# Editing an antibody Fv against flagellar protein FliT

The target was flagellar protein FliT from a Verrucomicrobiota bacterium.

Target sequence: MSAKQNLLNAYESWEQLTQREGAAITRSDWVGVSECQKNKQELQRQIINLTDAARAESVEAGVETKRFDTDLRQIVNRLIALENSNSELISERRQTAELQRAELDQTSRNLRRMQKSYVQPATAVWQSYS

Starting Fv, each chain numbered sequentially: VH: EVKLQESGGGLVQPGGSLKLSCATSGFTFNNYMMYWVRQTPEKRLEWVAYIILIINLIYYPDTVKGRFTISRDNAKNTLYLQMSRLKSEDTAMYYCARNQGLGRIDYWGQGTTVTVSS VL: DIVLTQSPSSLSASLGDTITITCHASQNVKDYLSWYQQKPGNIPKLLIYKASSLGTGVPSRFSGSGSGTGFTLTISSLQPEDIATYYCQQSYYPDDTFGGGTKLEIK

Modelled complex:
Amino acid sequence: MSAKQNLLNAYESWEQLTQREGAAITRSDWVGVSECQKNKQELQRQIINLTDAARAESVEAGVETKRFDTDLRQIVNRLIALENSNSELISERRQTAELQRAELDQTSRNLRRMQKSYVQPATAVWQSYS
Amino acid sequence: EVKLQESGGGLVQPGGSLKLSCATSGFTFNNYMMYWVRQTPEKRLEWVAYIILIINLIYYPDTVKGRFTISRDNAKNTLYLQMSRLKSEDTAMYYCARNQGLGRIDYWGQGTTVTVSS
Amino acid sequence: DIVLTQSPSSLSASLGDTITITCHASQNVKDYLSWYQQKPGNIPKLLIYKASSLGTGVPSRFSGSGSGTGFTLTISSLQPEDIATYYCQQSYYPDDTFGGGTKLEIK
């Protein structure tokens, strides 16, 4: 299978994980959210490597470089929008949870388990909410 | 509150180099596309680099490719633009900007002025 | 490269008017066209994205339409604060091209 086809398959998997993550956020399934985020970290590393390989493949073919970049831009536009939608959703859920814990005389200690999810110090390429 | 603040502009001779910085706060830096967009003295807007931070994908127009380099420091939430072999047509106000996807560039910095003249 | 051609390059209108500004793309950009407003002395501000979606806090008297190669920004009930230059921008191709701008003045 070509590097381009492997890359497209990886982006499809990334999209599915992000949609699954969004559903998990909506139902407050934080174990499911954490699992999706772990799987996305590995997938992101694969996508970076596959992008380099697919771009090298496209350069050697010559004619497909502009089409490749255009196709990639469309995928990226969609994925960025999905990721930012999840970021907004988890911020709303965290704010609600913090208000509920304040009513129960609590400030969340789990923000370190969850803390890394969306603002992680020294996270290389991907940051997630937790 | 989302904040973008550019710095590092100035007067430079043709052939010179300059490094711009964009300090960001109030959002999860790595989740966005980040841009350098310039506005020429004729008021034209031109993109000069962008980076999709989550997959480290970088793109330049032919007019600056090989001369400009976009980079970042995730620990400092800071975007950079290294400019080399500057020409008079690079004279512009340089903006840092955030794209939320789908062509939605929703926050722009104040800009920093670069003047290339002998 | 993709070229965006805005018409007109400048426009003078009266308060309360409805005006239109067009943006023509040299290639099909689907609906990935955005509009920005830049008031004198200010930074650009997003008005419209995806051809017709309003940006945050943008008054409903602004509207966008079009797809493919032809796009229109409409401003109804023109207000004094609408004095600005308006830019279109495509994001379908990687080379995020801007239009040349349309300067709006109010008589």

All structures and binding outcomes described here are computational predictions, and none comes from an assay.

## H:L57Y

Predicted affinity for the H:L57Y variant stayed about the same. (H: and L: mark the binder's heavy and light chains; unprefixed residues belong to the target.) In CDR-H2, the tyrosine rested against L72 just as the leucine had, so the larger ring found no new partner. Elsewhere, H:Y35 lost its hydrogen bond to R73, H:Q100 its packing against N84, and H:L102 its contact with A81. The starting sequence remained the working design.

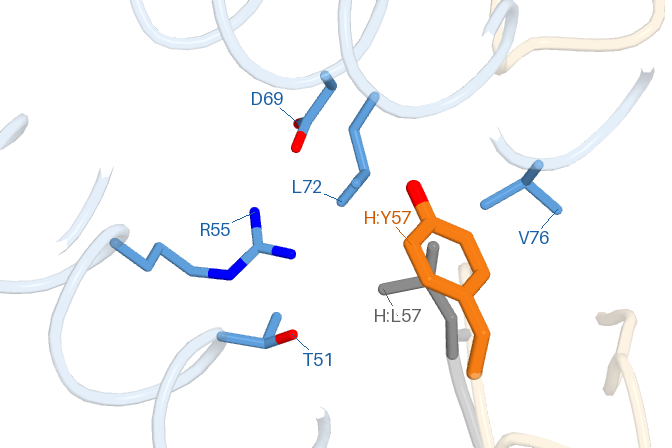
H:L57Y near R55, D69 and L72, with the old side chain gray, the new one orange and target residues blue. Throughout, dashed lines are the polar contacts of just the one model drawn; the text goes by what most predictions agree on, which may be fewer bonds.

## L:P94I and L:D96E

Under L:P94I and L:D96E, the modelled interface became weaker. In CDR-L3, the proline had lain against D69 and T70, whereas the isoleucine met K66 and D69. The glutamate kept the aspartate's salt bridge to R73 and also leaned on that side chain, while L:D95 gained a salt bridge to K66.

These contacts do not explain the decline. Losing proline's rigidity or lengthening the acid may have strained the loop, but the effects could not be separated. Neither edit was kept.

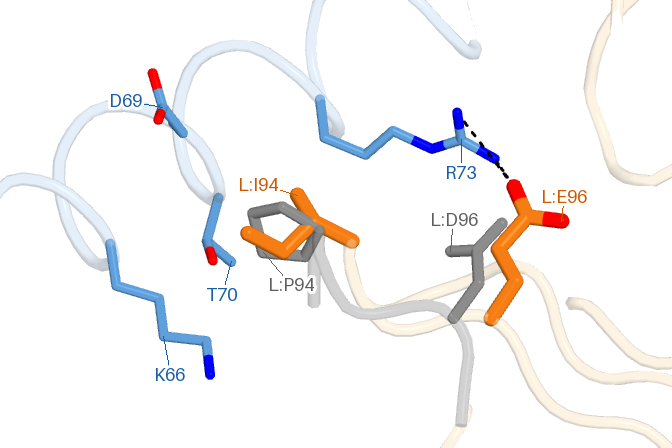
L:P94I and L:D96E with K66, D69, T70 and R73.

## H:L57D and L:Y92V

For this binder, H:L57D with L:Y92V was predicted to hinder binding severely. H:L57 had covered L72, and L:Y92 in CDR-L3 had lain across T70 and Q74, with a backbone hydrogen bond to Q74. The variant could not be placed reliably, so its contacts are unknown. Both replacements offered less nonpolar surface, and either could have been responsible. The pair was dropped.

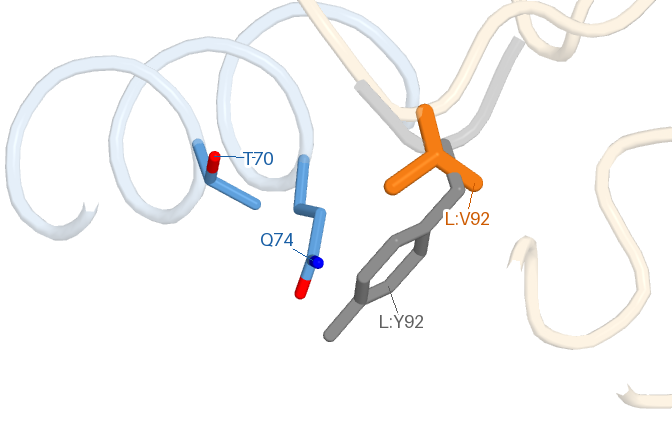
L:Y92V beside T70 and Q74.

## H:G101Y and L:D96W

H:G101Y and L:D96W made the Fv a far poorer predicted binder than the working design. The glycine in CDR-H3 had only grazed N77 and I80, while the aspartate had paired with R73. No dependable binding mode emerged. Tryptophan cannot form that salt bridge, and the new rings may also have crowded the target helix. Both edits were discarded.

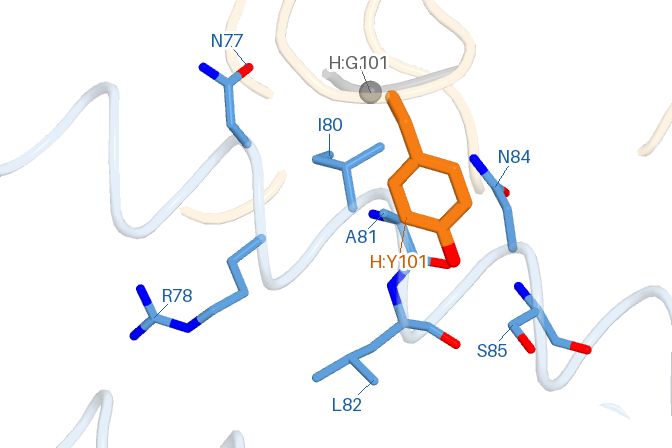
H:G101Y laid onto the earlier design's pose, near N77, I80, A81 and N84.

## L:S91N

Predicted affinity held roughly level with L:S91N. Serine and asparagine at this CDR-L3 position made the same backbone hydrogen bond to N77. A main-chain contact can survive a modest side-chain change, which probably accounts for the tolerance. The working design retained its serine.

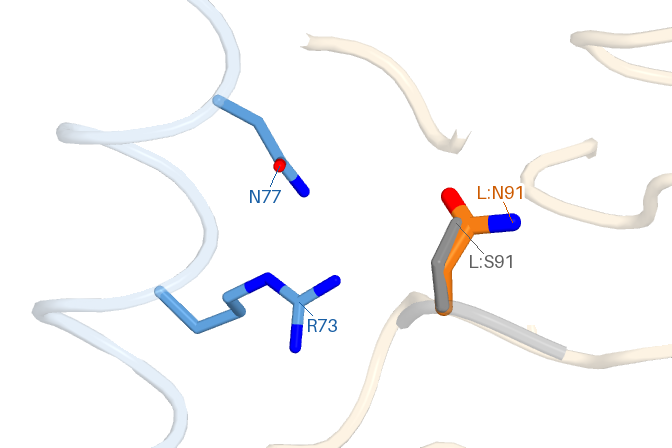
L:S91N next to R73 and N77.

## H:Y32A

With H:Y32A, the computed interface became stronger. The CDR-H1 tyrosine had sat against N84, and the alanine made no lasting contact with the target. Meanwhile, H:I54 in CDR-H2 gained packing against E83. Removing the ring may have let the heavy-chain loops settle more favorably on the helix, so a residue that touches the target is not necessarily helping. H:Y32A entered the working design.

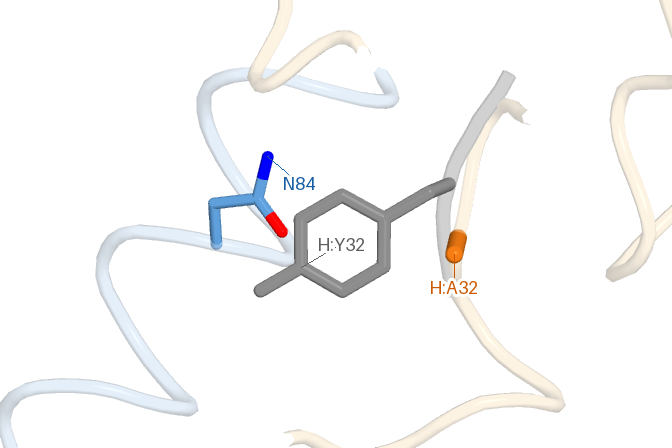
H:Y32A beside N84.

## H:Y35F

H:Y35F was essentially neutral for predicted binding. Deleting the hydroxyl from this CDR-H1 residue removed its hydrogen bond to R73 and left the ring without a persistent target contact. H:I54 also lost its contact with E83. The hydrogen bond seemed dispensable, perhaps because R73 had other partners, including L:D96. The edit was not adopted.

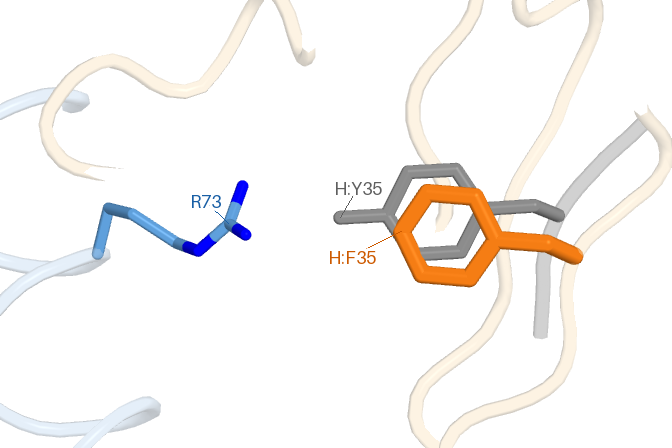
H:Y35F beside R73.

## L:Y93N

L:Y93N left the Fv about as potent a predicted binder as the working design. The asparagine touched T70 as the tyrosine had, and neighboring L:P94 exchanged its contact with T70 for one with R73. This CDR-L3 position apparently did not need an aromatic ring, but nothing was gained and the tyrosine stayed.

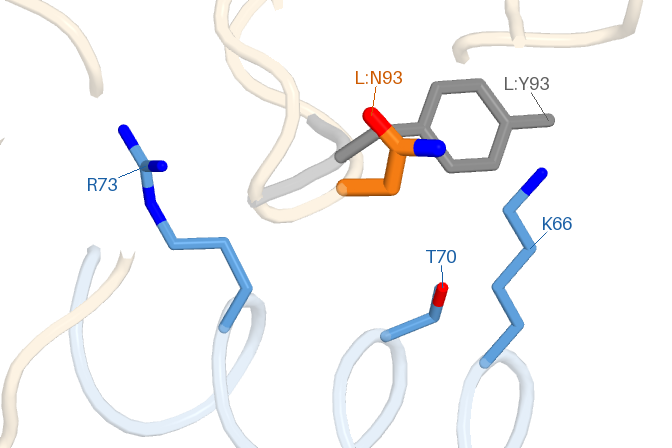
L:Y93N with K66, T70 and R73.

## H:I54Y and L:D96Q

Predicted affinity fell sharply for the variant carrying H:I54Y and L:D96Q. The isoleucine had nestled against W14 and E83, its backbone hydrogen-bonded to Q44, and the aspartate had balanced the charge of R73. The variant had no trustworthy pose. Tyrosine may have been too large beside W14, and neutral glutamine cannot form a salt bridge. The blame could not be divided, and neither edit went forward.

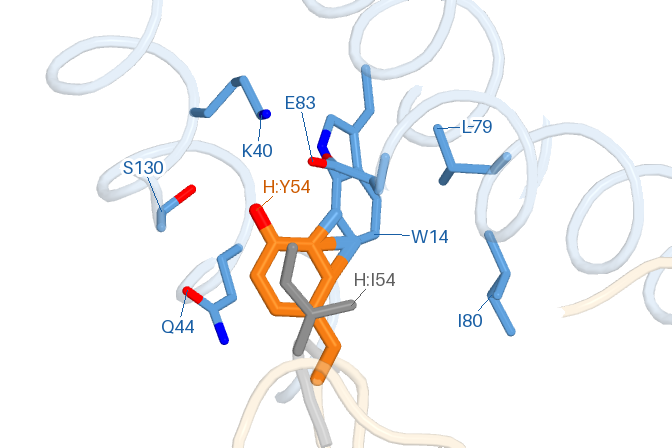
H:I54Y among W14, Q44, I80 and E83.

## H:I52A and H:L57R

Under H:I52A and H:L57R, the modelled interface became much weaker. These CDR-H2 residues had covered a hydrophobic strip, H:I52 over V76 and I80 and H:L57 over L72. The variant's position on the target was too uncertain to read contacts from. Alanine would leave much of the strip uncovered, and arginine would bring positive charge near R55, so either could have hurt. The working design was unchanged.

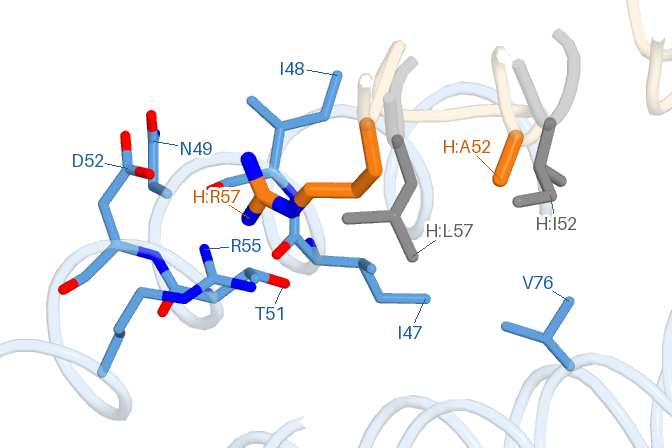
H:L57R and H:I52A laid onto the earlier design's pose, near T51, D52, R55 and V76.

## H:M33F and H:L57E

Together, H:M33F and H:L57E were predicted to help binding. In CDR-H1, the methionine had contacted only I80, whereas the phenylalanine spread across R73, V76 and I80. The glutamate preserved the leucine's contact with L72 and added a salt bridge to R55, although it came close to the like-charged D52. Elsewhere, H:R98 gained a hydrogen bond to N84, H:L102 settled against N77, and H:Y59 lost a hydrogen bond to D69.

Glutamate may have suited this spot because its methylenes could cover L72 while its carboxylate reached R55, a span that aspartate might not manage. Neither edit was tested alone, so the credit belongs to the pair. Both joined the working design.

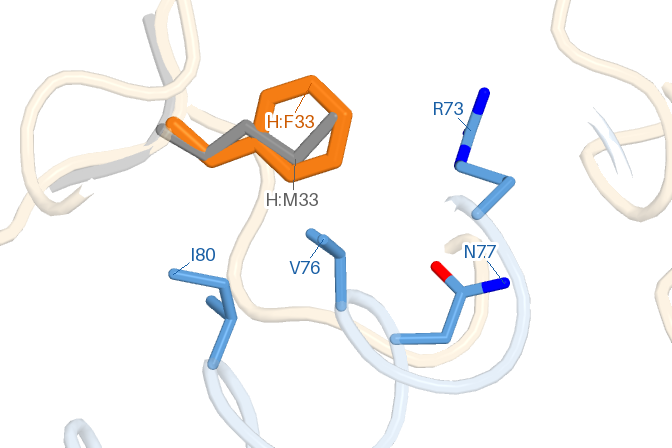
H:M33F with R73, V76, N77 and I80.

## L:S91K

L:S91K rendered the Fv far less potent in the prediction. The serine's backbone had hydrogen-bonded to N77, but the lysine variant gave no credible complex. Since asparagine had been tolerated, the likely trouble was lysine's length, its positive charge near R73, or both. The serine was kept.

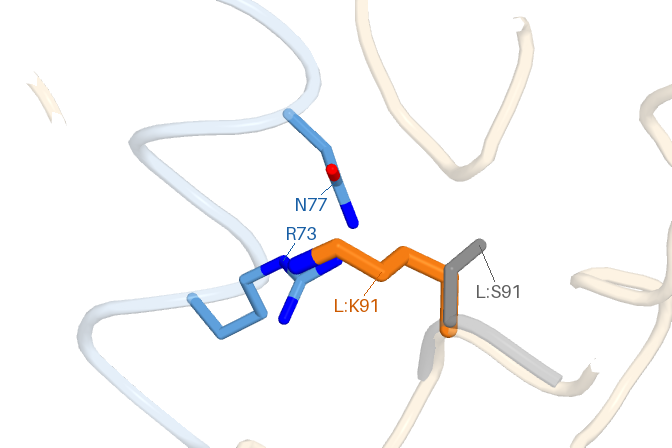
L:S91K laid onto the earlier design's pose, beside R73 and N77.

## H:G101V

Predicted affinity rose with H:G101V. The glycine had skimmed N77, I80, A81 and N84, and the valine merely brushed N77, so direct contact does not explain the gain.

The larger changes lay in CDR-H1, where H:T28 gained a hydrogen bond to S87 and H:N31 bonded to N84 through both backbone and side chain. In exchange, H:F33 and H:Y35 lost their contacts with R73, and H:R98 its bond to N84. The β-branched valine may have restrained CDR-H3 and shifted how the heavy chain sat. It was carried into the working design.

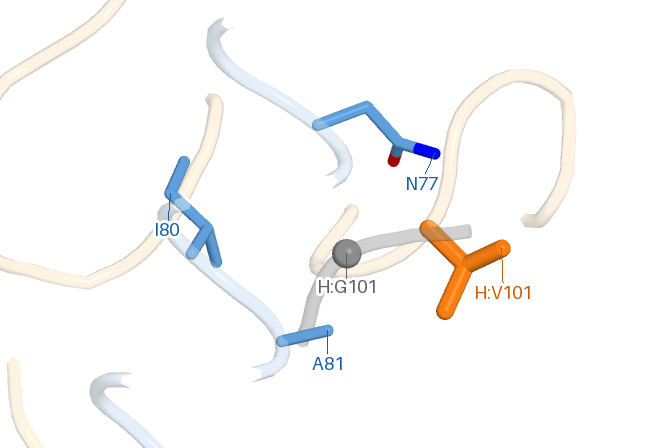
H:G101V near N77, I80 and A81.

## H:V101G and L:D95E

With H:V101G and L:D95E, the computed interface became weaker. Restoring glycine brought back its glancing contacts and the earlier interactions of H:F33, H:Y35 and H:R98, while the hydrogen bonds from H:T28 and H:N31 disappeared. In CDR-L3, L:E95 formed a salt bridge to K66, where the aspartate had made no stable contact.

This reversal of the preceding changes points to the loss of valine as the likely cause, although L:D95E was not tested alone. Neither edit was retained.

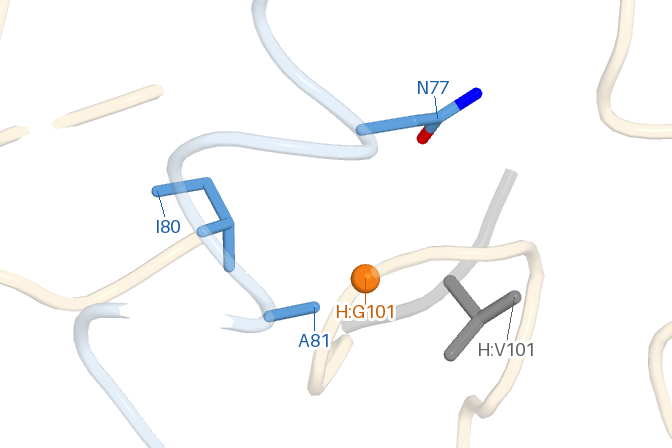
H:V101G near N77, I80 and A81.

## L:S91E and L:P94Y

The combination of L:S91E and L:P94Y was predicted to hinder binding greatly. In the working design, the backbone of L:S91 now hydrogen-bonded to R73, and L:P94 lay against D69 and R73. No reliable pose was found for the variant. Glutamate, like lysine, may have been too long for its site despite its opposite charge, or replacing the proline may have distorted CDR-L3. The pair was set aside.

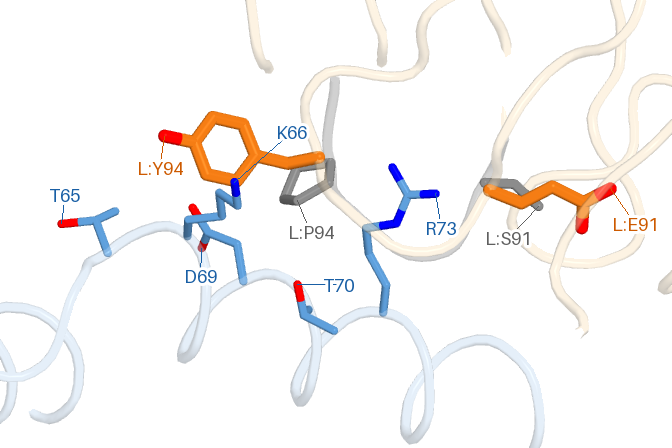
L:P94Y and L:S91E laid onto the earlier design's pose, near K66, D69, T70 and R73.

## The final design

The best design carried H:Y32A, H:M33F, H:L57E and H:G101V, with the light chain unchanged. It was predicted to bind far better than the starting Fv, and its interface was modelled with confidence.

Final sequence: VH: EVKLQESGGGLVQPGGSLKLSCATSGFTFNNAFMYWVRQTPEKRLEWVAYIILIINEIYYPDTVKGRFTISRDNAKNTLYLQMSRLKSEDTAMYYCARNQVLGRIDYWGQGTTVTVSS VL: DIVLTQSPSSLSASLGDTITITCHASQNVKDYLSWYQQKPGNIPKLLIYKASSLGTGVPSRFSGSGSGTGFTLTISSLQPEDIATYYCQQSYYPDDTFGGGTKLEIK

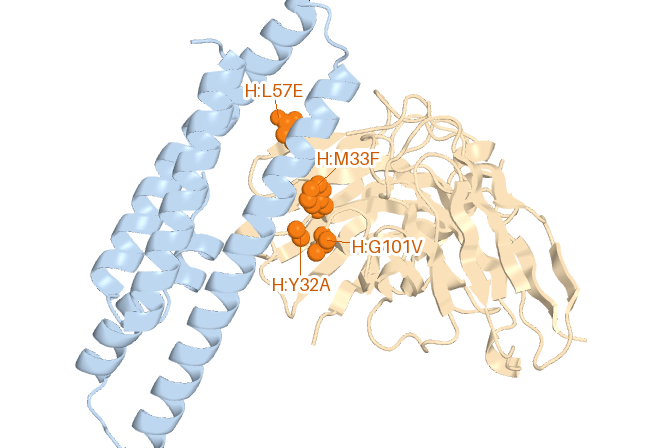
The whole final complex, with the target pale blue, the binder pale orange and side chains that differ from the start shown as orange spheres.

## What FliT wants from a binder

The predictions favored nonpolar cover for the helical surface formed by W14, L72, V76 and I80, supplied by H:F33, H:I52, H:I54 and H:I55. At its edge, they favored H:E57, in company with H:F33, as a long acid able to touch L72 and pair with R55.

R73 was the polar hub, held by the salt bridge from L:D96 and by hydrogen bonds from H:Y50 and the L:S91 backbone. Farther along the helix, the models favored a small residue at H:32 and valine at H:101, which left polar H:T28 and H:N31 bonded to S87 and N84. H:L102 lay along R73, Q74 and N77, and L:Y92 contacted R67 and T70. The H:Y35 hydroxyl and the L:Y93 ring appeared optional.

The clearest thing to avoid was lysine at L:91, where a compact, neutral side chain was preferred. Every variant that replaced L:P94 or L:D96 also fared worse, as did those that shrank H:I52 or L:Y92, enlarged H:I54, or put aspartate or arginine at H:57 or tyrosine at H:101. Those edits all came in pairs, so the predictions counsel caution at these positions without establishing which edit did the harm.